The target is a glycosyltransferase family 2 protein from Pseudomonas viridiflava, possibly a single domain of it: RIEYLHPERPLVSIIITTHDQLAALERCVDSLLSNTSYLNYEVLIVDKASETPEAQAWFAAMGQLGTQKLRIFTLSETGSVATAQNMAAREARGDYLVMLSPHSIIH

The starting binder is a nanobody of 116 residues: QVQLVESGGGLVQPGGRLRLSCAASGFTSNIRVMQWYRQSPGTERELVAAISISSGLTDYGDSVKGRFTISRDNAKTTVYLEMNSLKPEDTATYYCSAYDGLTRYWGRGTQVTVSS

Predicted complex (target, then binder):
């Protein structure tokens, strides 16, 4: 009999897609990073061609953070949520994927 | 006028501790990331630590991970770098940087010297 060895703490990729909606996105990311007790995760945020200067600046600044904990992907067109999610899934490193709305607040 | 003022540098023995501060003032835009860089003579500036102002997410260069901690005082718009277990190779000029997503600003730097 072959026994499988599973990661003791599997990596989870949390995927958030958004177009503008910076205030909601900031609250979501802050709550996620502040309140999540499971530590082995990464966050992938897909910017679906945000138009407001404030959102664009936020994505540029977060992209400069240099961490593997939070990665930013910017699309040239808004496209569908599914297309953005599939692109992020191809870049994800996790054993499991979680699709999270930018309006979610983690408690 | 935009200013970043570093302080807390100095001379310390190997294994010692220092705390750097960077006070930010004069900004009309929302600063989103603040960072510490360092540069030794003959080298390019390297990232030491970074913090997101809104979320508190941090990152560190590999050579300082576990020894240095970046933090922020929201009441004073100041960031700190707590440096522990200092080594001679940490000797450098340390620069504070602020980034609002469009423009990157630099402080003048503070010297840290770890002598054996």
């Amino acid at each position: 009999r072959i026994e499988y060895l599973h990661p003791e703490r599997p990596l989870v990729s949390i995927i958030i897609t958004t177009h503008d909606q910076l205030a909601a996105l900031e609250r979501c990311v802050d709550s996620l990073l502040s309140n999540t007790s499971y530590l082995n995760y990464e966050v992938l945020i897909v910017d679906k061609a945000s138009e407001t200067p404030e959102a664009q600046a936020w994505f540029a600044a977060m992209g400069q953070l240099g961490t593997q904990k939070l990665r930013i992907f910017t699309l040239s067109e808004t496209g569908s949520v599914a297309t953005a999610q599939n692109m992020a899934a191809r870049e994800a490193r996790g054993d499991y994927l979680v699709m999270l709305s930018p309006h979610s607040i983690i408690h | 006028q935009v200013q970043l003022v570093e302080s807390g540098g100095g001379l310390v023995q190997p294994g010692g501790r220092l705390r750097l501060s960077c006070a930010a003032s004069g900004f009309t835009s929302n600063i989103r990331v603040m960072q510490w860089y360092r540069q030794s003579p003959g080298t390019e500036r390297e990232l030491v630590a970074a913090i997101s102002i809104s979320s508190g997410l941090t990152d560190y260069g590999d050579s300082v991970k576990g020894r240095f901690t970046i933090s922020r005082d929201n009441a004073k718009t100041t960031v700190y770098l707590e440096m522990n277990s200092l080594k001679p190779e940490d000797t450098a000029t340390y620069y504070c940087s602020a980034y609002d997503g469009l423009t990157r600003y630099w402080g003048r730097g503070t010297q840290v010297t770890v002598s054996s």

Numbering runs sequentially along each chain, without an antibody scheme. Every structure and outcome here is computed, and none has been tested experimentally.

The site on the target combines a helical stretch bearing Glu26, Asp30 and Leu33, another running from Glu54 to Leu65, and a loop leading through Thr67 to Leu70. From the binder's CDR1, Arg32 forms a salt bridge with target Glu26, Val33 rests against target Ala61 and Leu65, and Gln35 hydrogen-bonds to the backbone of target Gln64. CDR2 covers the target's Met62, nearby leucines and loop, while CDR3 meets its Ala61 and Gln64.

## Trial 1: R32H+Y99I+R104G

Besides its salt bridge, the binder's Arg32 lies against target Trp58 and Ala61. In CDR3, Tyr99 contacts target Ala61 and Gln64, and Arg104 hydrogen-bonds to that glutamine. The predicted effect is strongly negative. No reliable pose emerges, perhaps because three interface side chains shrink at once.

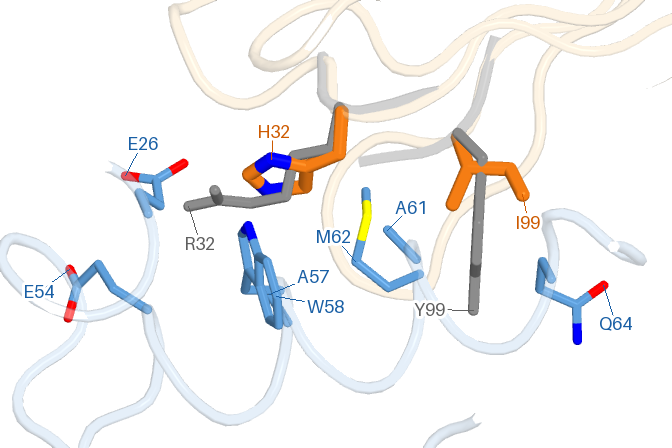
R32H and Y99I are overlaid on the earlier pose near target Glu26, Trp58 and Gln64, with old side chains gray, new ones orange and target residues blue. Dashes in these pictures mark polar contacts in a single prediction; some don't hold up in repeat predictions, and the text doesn't count them.

## Trial 2: S52V+D59H

In CDR2, Ser52 sits against target Met62, while Asp59 contacts target Gly66 and Thr67 and hydrogen-bonds to the latter's backbone. The pair comes out far behind in the prediction, with its placement uncertain. Branched valine may crowd the methionine, or histidine may fit the loop poorly.

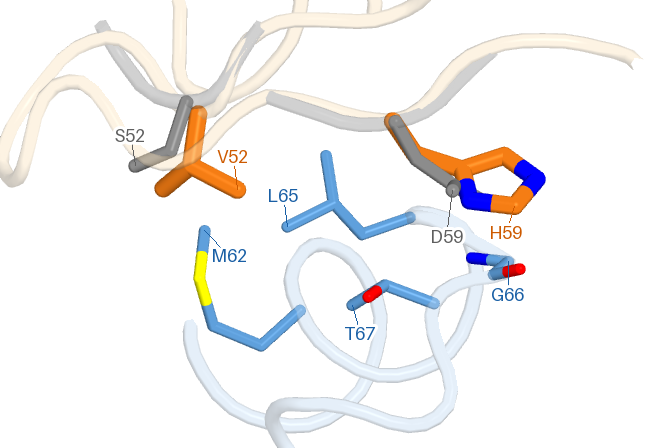
D59H and S52V are overlaid on the earlier pose beside target Met62, Gly66 and Thr67.

## Trial 3: S54I+L57H+G101S

Leu57 of CDR2 nestles among target Leu33, Leu65, Thr67, Lys69 and Leu70. The binder's Ser54 grazes target Glu26, Asp30 and Trp58, and its Gly101 skims the target's helical alanines. Together the substitutions have a large negative predicted effect, leaving no dependable pose. Putting polar histidine among leucines is a plausible cause, though it is not isolated.

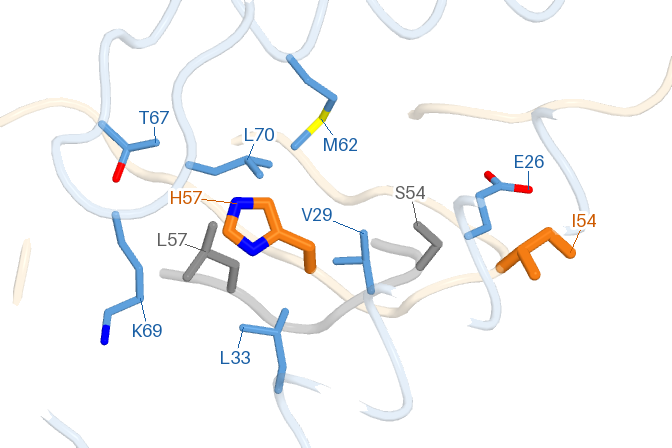
L57H and S54I appear with target Glu26, Leu33 and Leu70.

## Trial 4: G101L

Gly101 in CDR3 makes only faint contact with target Ala57, Ala60 and Ala61. With leucine there, the design falls far behind in the prediction and cannot be placed reliably. There may be little room beside the helix, or CDR3 may need a backbone shape that glycine adopts most easily.

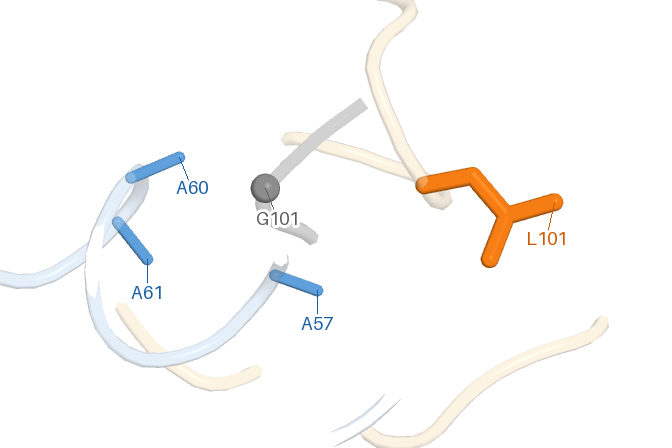
G101L is overlaid on the earlier pose facing target Ala57, Ala60 and Ala61.

## Trial 5: S54Q+R104Q

The binder's Ser54 lies at the fringe near target Glu26, Asp30 and Trp58, and its Arg104 hydrogen-bonds to target Gln64. The predicted effect is positive, and both substitutions are carried forward.

Gln54 finds no lasting contact, while Gln104 keeps the hydrogen bond. Elsewhere on the binder, Arg32 gains a salt bridge with target Glu54, and Gln35 a hydrogen bond to the side chain of target Gln64. A neutral amide, able to donate and accept hydrogen bonds, may suit that glutamine, although this trial cannot divide the credit.

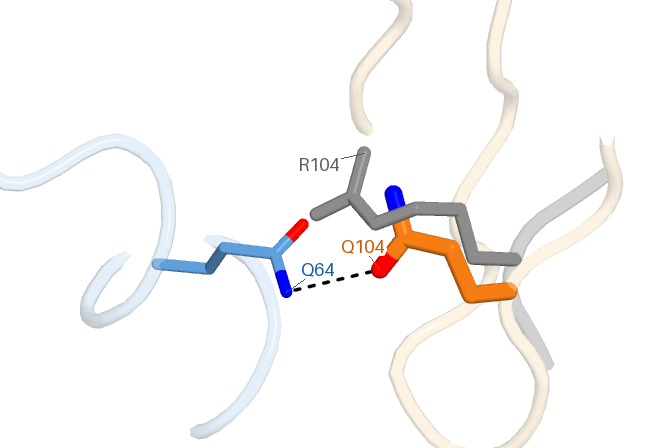
R104Q is shown beside target Gln64.

## Trial 6: I51L+S55R+L57Y

Within CDR2, Ile51 brushes target Leu65, Ser55 brushes target Asp30 and Leu33, and Leu57 rests on target Leu65, Lys69 and Leu70. In the prediction, this variant lands far behind the best design so far.

The pose shifts, with Leu51 still peripheral. Arg55 forms salt bridges with target Glu26 and Asp30, and Tyr57 meets target Val29 and Leu33 and hydrogen-bonds to Asp30. However, the binder's Arg32 loses both salt bridges and its contact with target Trp58, so the new interactions apparently fail to repay those displaced.

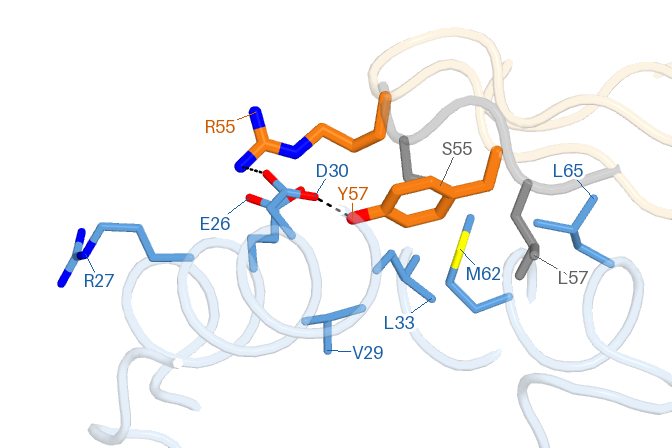
L57Y and S55R appear with target Glu26, Val29, Asp30 and Leu33.

## Trial 7: T103K

Thr103 in CDR3 has no consistent contact with the target. The predicted effect of lysine is strongly negative. It finds no steady partner either, so the contacts do not explain this result.

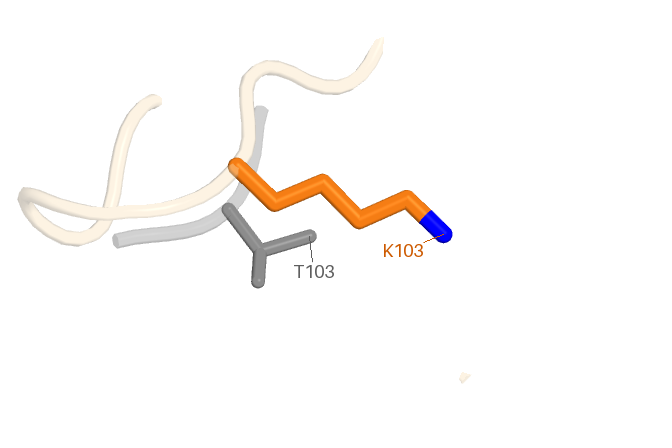
T103K is shown with no target residue near enough to draw.

## Trial 8: R32S+S55G

The binder's Arg32 now pairs with target Glu26 and Glu54 and lies against Trp58 and Ala61, while its Ser55 just reaches target Asp30 and Leu33. The variant comes out far behind in the prediction, without a trustworthy pose. Serine at 32 offers neither arginine's charge nor its reach, which probably matters, though glycine could also loosen CDR2.

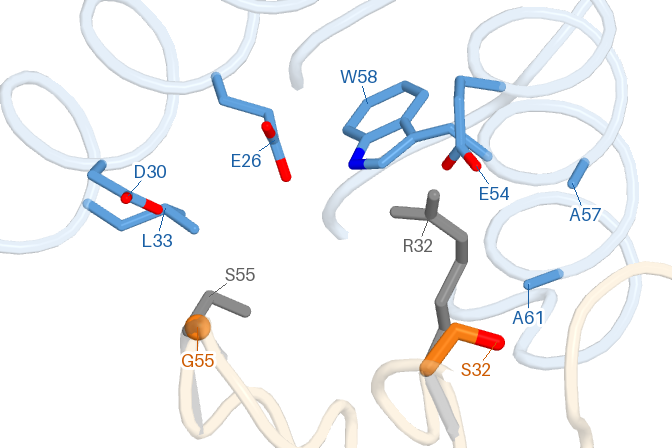
R32S and S55G are overlaid on the earlier pose near target Glu26, Asp30, Glu54 and Trp58.

## Trial 9: S52F+T103K+Q104R

On the binder, Ser52 touches target Met62, Thr103 has no regular partner, and Gln104 hydrogen-bonds to target Gln64. The combination has a large negative predicted effect.

The nanobody docks differently, with Phe52 against target Leu33, Thr67 and Leu70, Arg104 bonded to the backbone of target Gln64, and Lys103 unengaged. The ring may be too large for the original arrangement, but T103K was already costly alone.

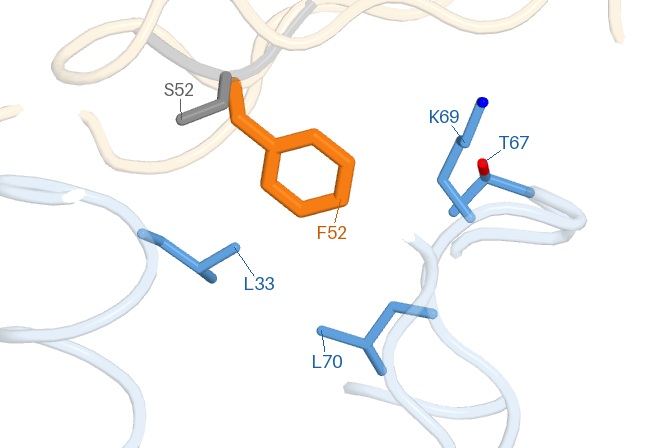
S52F appears near target Leu33, Thr67 and Leu70, with the old binder overlaid on the new pose.

## Trial 10: V33L+A50L+G101Y

Val33 in CDR1 contacts target Ala61 and Leu65. Ala50 in CDR2 grazes the same leucine, and Gly101 in CDR3 skims the target's alanines. Enlarging all three puts the design far behind in the prediction. Its pose is unresolved, possibly because the added bulk holds the binder off the helix.

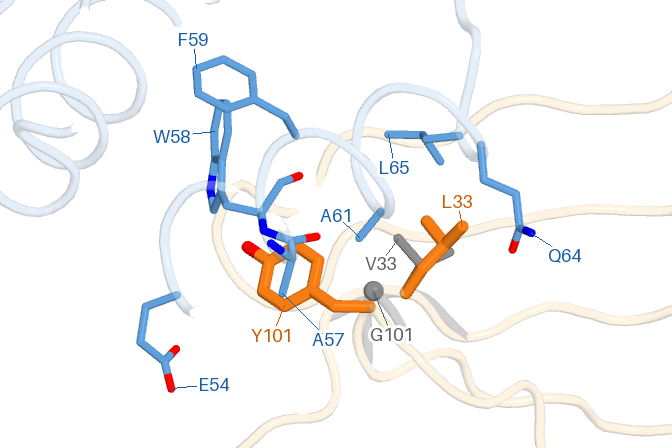
G101Y and V33L are overlaid on the earlier pose by target Ala57, Ala61 and Leu65.

## Trial 11: S52A+L57F+D100V

The binder's Ser52 meets target Met62, its Leu57 meets target Leu65, Lys69 and Leu70, and its Asp100 lightly touches target Ala57. The predicted effect is strongly negative, and no clear pose results. Phenylalanine keeps position 57 hydrophobic but may have the wrong shape; losing either polar side chain could also disturb the loops.

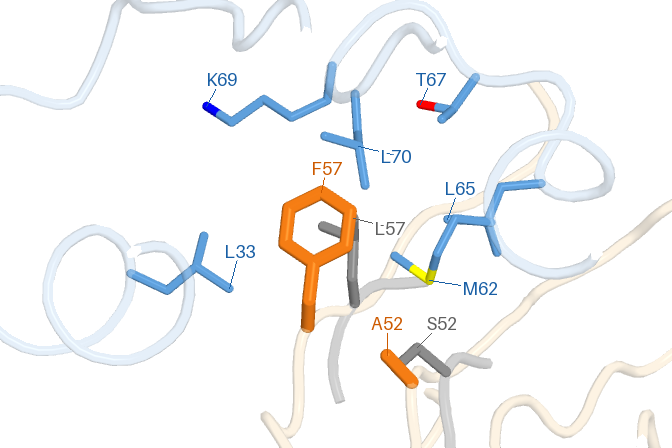
L57F and S52A are shown with target Met62, Leu65, Lys69 and Leu70.

## Trial 12: Q104R

This substitution restores the starting arginine where the binder's Gln104 hydrogen-bonds to target Gln64. It comes out behind in the prediction.

Arginine keeps that bond, but the binder's Gln35 trades its bond to the side chain of target Gln64 for one to the backbone, and its Arg32 loses target Glu54. Because Gln54 remains in the binder, the comparison suggests that position 104 contributed to the gain in trial 5.

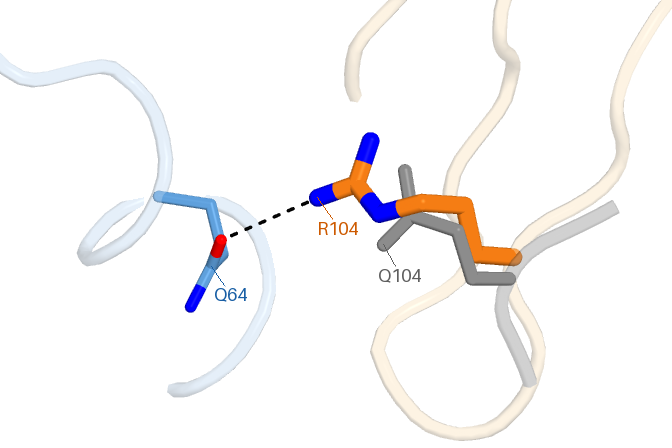
Q104R is shown next to target Gln64.

## Trial 13: L57R

The binder's Leu57 lies against target Leu65, Lys69 and Leu70. Arginine here has a strongly negative predicted effect and leaves the placement in doubt. A positive charge probably fits badly between leucines and beside a lysine. Every replacement tried for this leucine has been polar or aromatic, and this one shows a cost by itself.

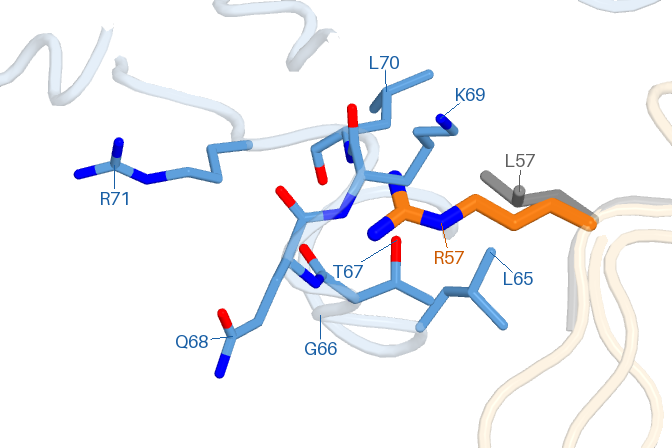
L57R is overlaid on the earlier pose among target Leu65, Lys69 and Leu70.

## Trial 14: A50G

Ala50 in CDR2 only brushes target Leu65. Removing its methyl group brings the design out ahead in the prediction, and Gly50 is kept. The contact remains marginal, and the binder's Arg32 loses its salt bridge with target Glu54, so the contacts do not account for the gain. Extra room or flexibility may help CDR2 settle.

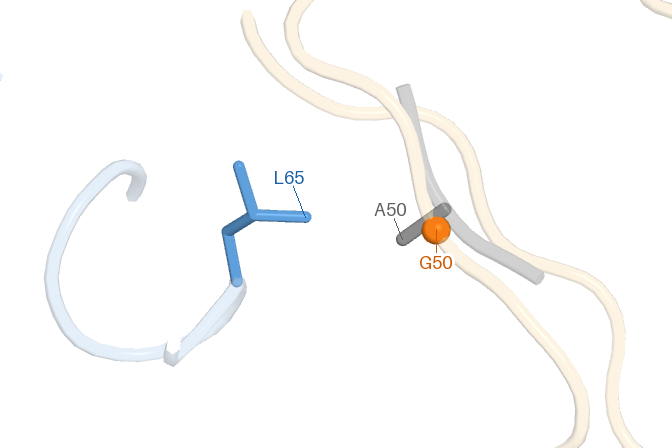
A50G is shown beside target Leu65.

## Trial 15: S52R

The binder's small Ser52 sits directly against target Met62. The variant trails far behind the best design so far in the prediction, with no credible pose. A long, charged side chain is probably hard to accommodate against this nonpolar surface.

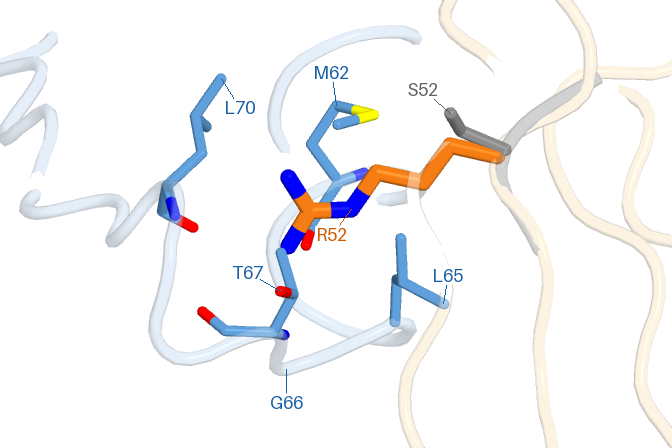
S52R is overlaid on the earlier pose near target Met62, Leu65 and Leu70.

## Trial 16: S55N+D59S+Q104N

On the binder, Ser55 grazes target Asp30 and Leu33, Asp59 rests on target Thr67, and Gln104 hydrogen-bonds to target Gln64. The predicted effect is positive, and all three substitutions join the best design so far.

Asn55 now sits against target Leu33. Ser59 contacts target Leu65 and Thr67 and hydrogen-bonds to that leucine's backbone, while Asn104 preserves the bond to target Gln64. Unlike charged aspartate, serine can donate a hydrogen bond to a backbone carbonyl, which may help, but no substitution can be credited separately.

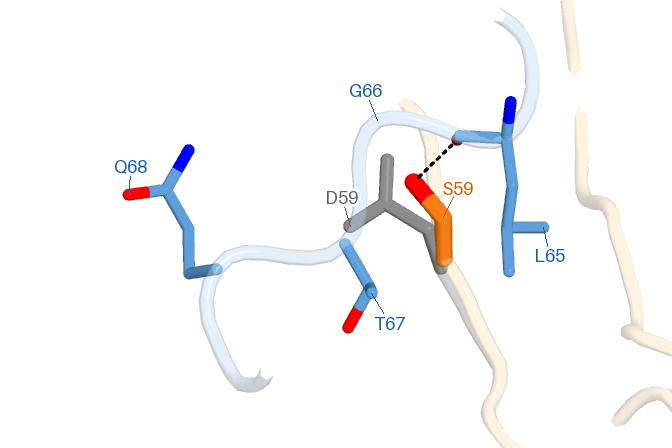
D59S appears with target Leu65, Gly66 and Thr67.

## Trial 17: R32Y+S52R+N55L

The binder's Arg32 now lies along target Ala57, Trp58 and Ala61, its Ser52 against target Met62, and its Asn55 against target Leu33. The trio comes out far behind in the prediction and has no settled pose. S52R was damaging alone and may be enough to explain this, so little can be inferred about the other two.

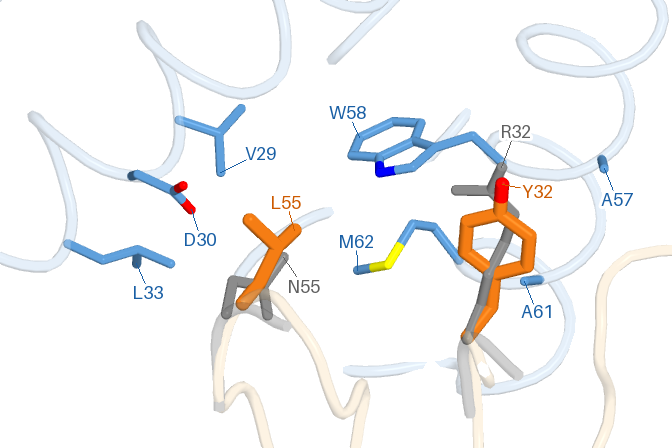
R32Y and N55L are overlaid on the earlier pose by target Leu33, Trp58 and Ala61.

## Trial 18: G50A

Alanine returns in place of the binder's Gly50, which scarcely reaches target Leu65. The predicted effect is negative and large, and the pose becomes uncertain. Earlier designs accommodated alanine, so the substitutions of trial 16 may have made the space or flexibility here more important.

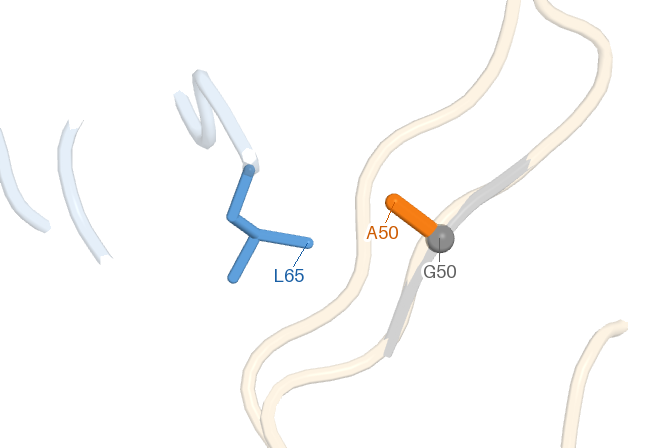
G50A is overlaid on the earlier pose next to target Leu65.

## Trial 19: G101Y

The binder's Gly101 still skims target Ala57, Ala60 and Ala61. Tyrosine, now tried alone, comes out far behind in the prediction. It contacts target Ala57, and the binder's Leu57 regains target Leu65, but its Arg32 loses target Trp58. As with leucine, a side chain here seems to disturb the fit along the helix.

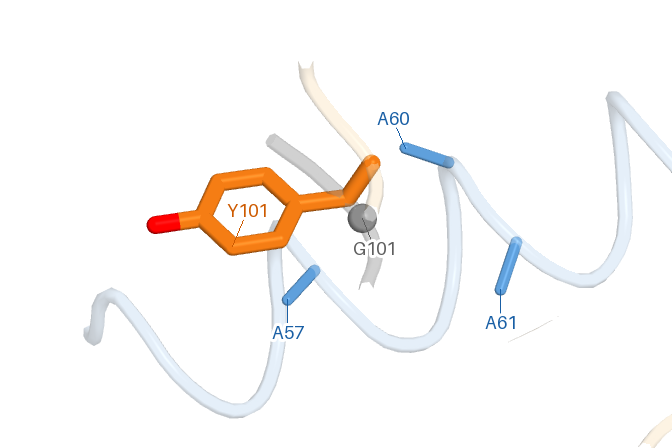
G101Y is shown facing target Ala57, Ala60 and Ala61.

## The resulting design

The best design overall is that of trial 16, which differs from the start by A50G+S54Q+S55N+D59S+R104N. It comes out far ahead of the starting nanobody in the prediction, with a confidently modelled interface.

Its sequence is: QVQLVESGGGLVQPGGRLRLSCAASGFTSNIRVMQWYRQSPGTERELVAGISIQNGLTSYGDSVKGRFTISRDNAKTTVYLEMNSLKPEDTATYYCSAYDGLTNYWGRGTQVTVSS

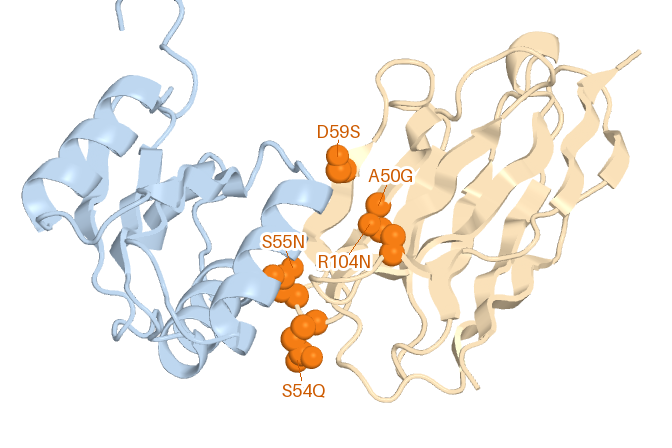
The final complex shows the target in pale blue and the binder in pale orange, with orange spheres marking side chains that differ from the start.

The predictions favor a binder that fits closely along the target helix from Ala57 to Leu65, covering it with Arg32, Val33 and Tyr99. None of these three was changed alone, and Arg32 ends with packing contacts but no salt bridge, so a need for its charge is unproven. Target Gln64 is well served by neutral amides at binder positions 35 and 104.

In CDR2, the predictions favor aliphatic Leu57 against target Leu33, Thr67, Lys69 and Leu70, and small Ser52 against target Met62. Compact polar residues complete this side of the binder: Asn55 touches target Leu33, Ser59 bonds to the backbone of target Leu65, and Thr58 makes a backbone hydrogen bond to target Thr67.

Glycine is preferred at binder positions 50 and 101, despite making little contact. The changes to avoid are added bulk at 50, 52 or 101, charge and probably aromatic rings at 57, and lysine at 103. On this target, the predicted gains come from modest substitutions that preserve the existing fit.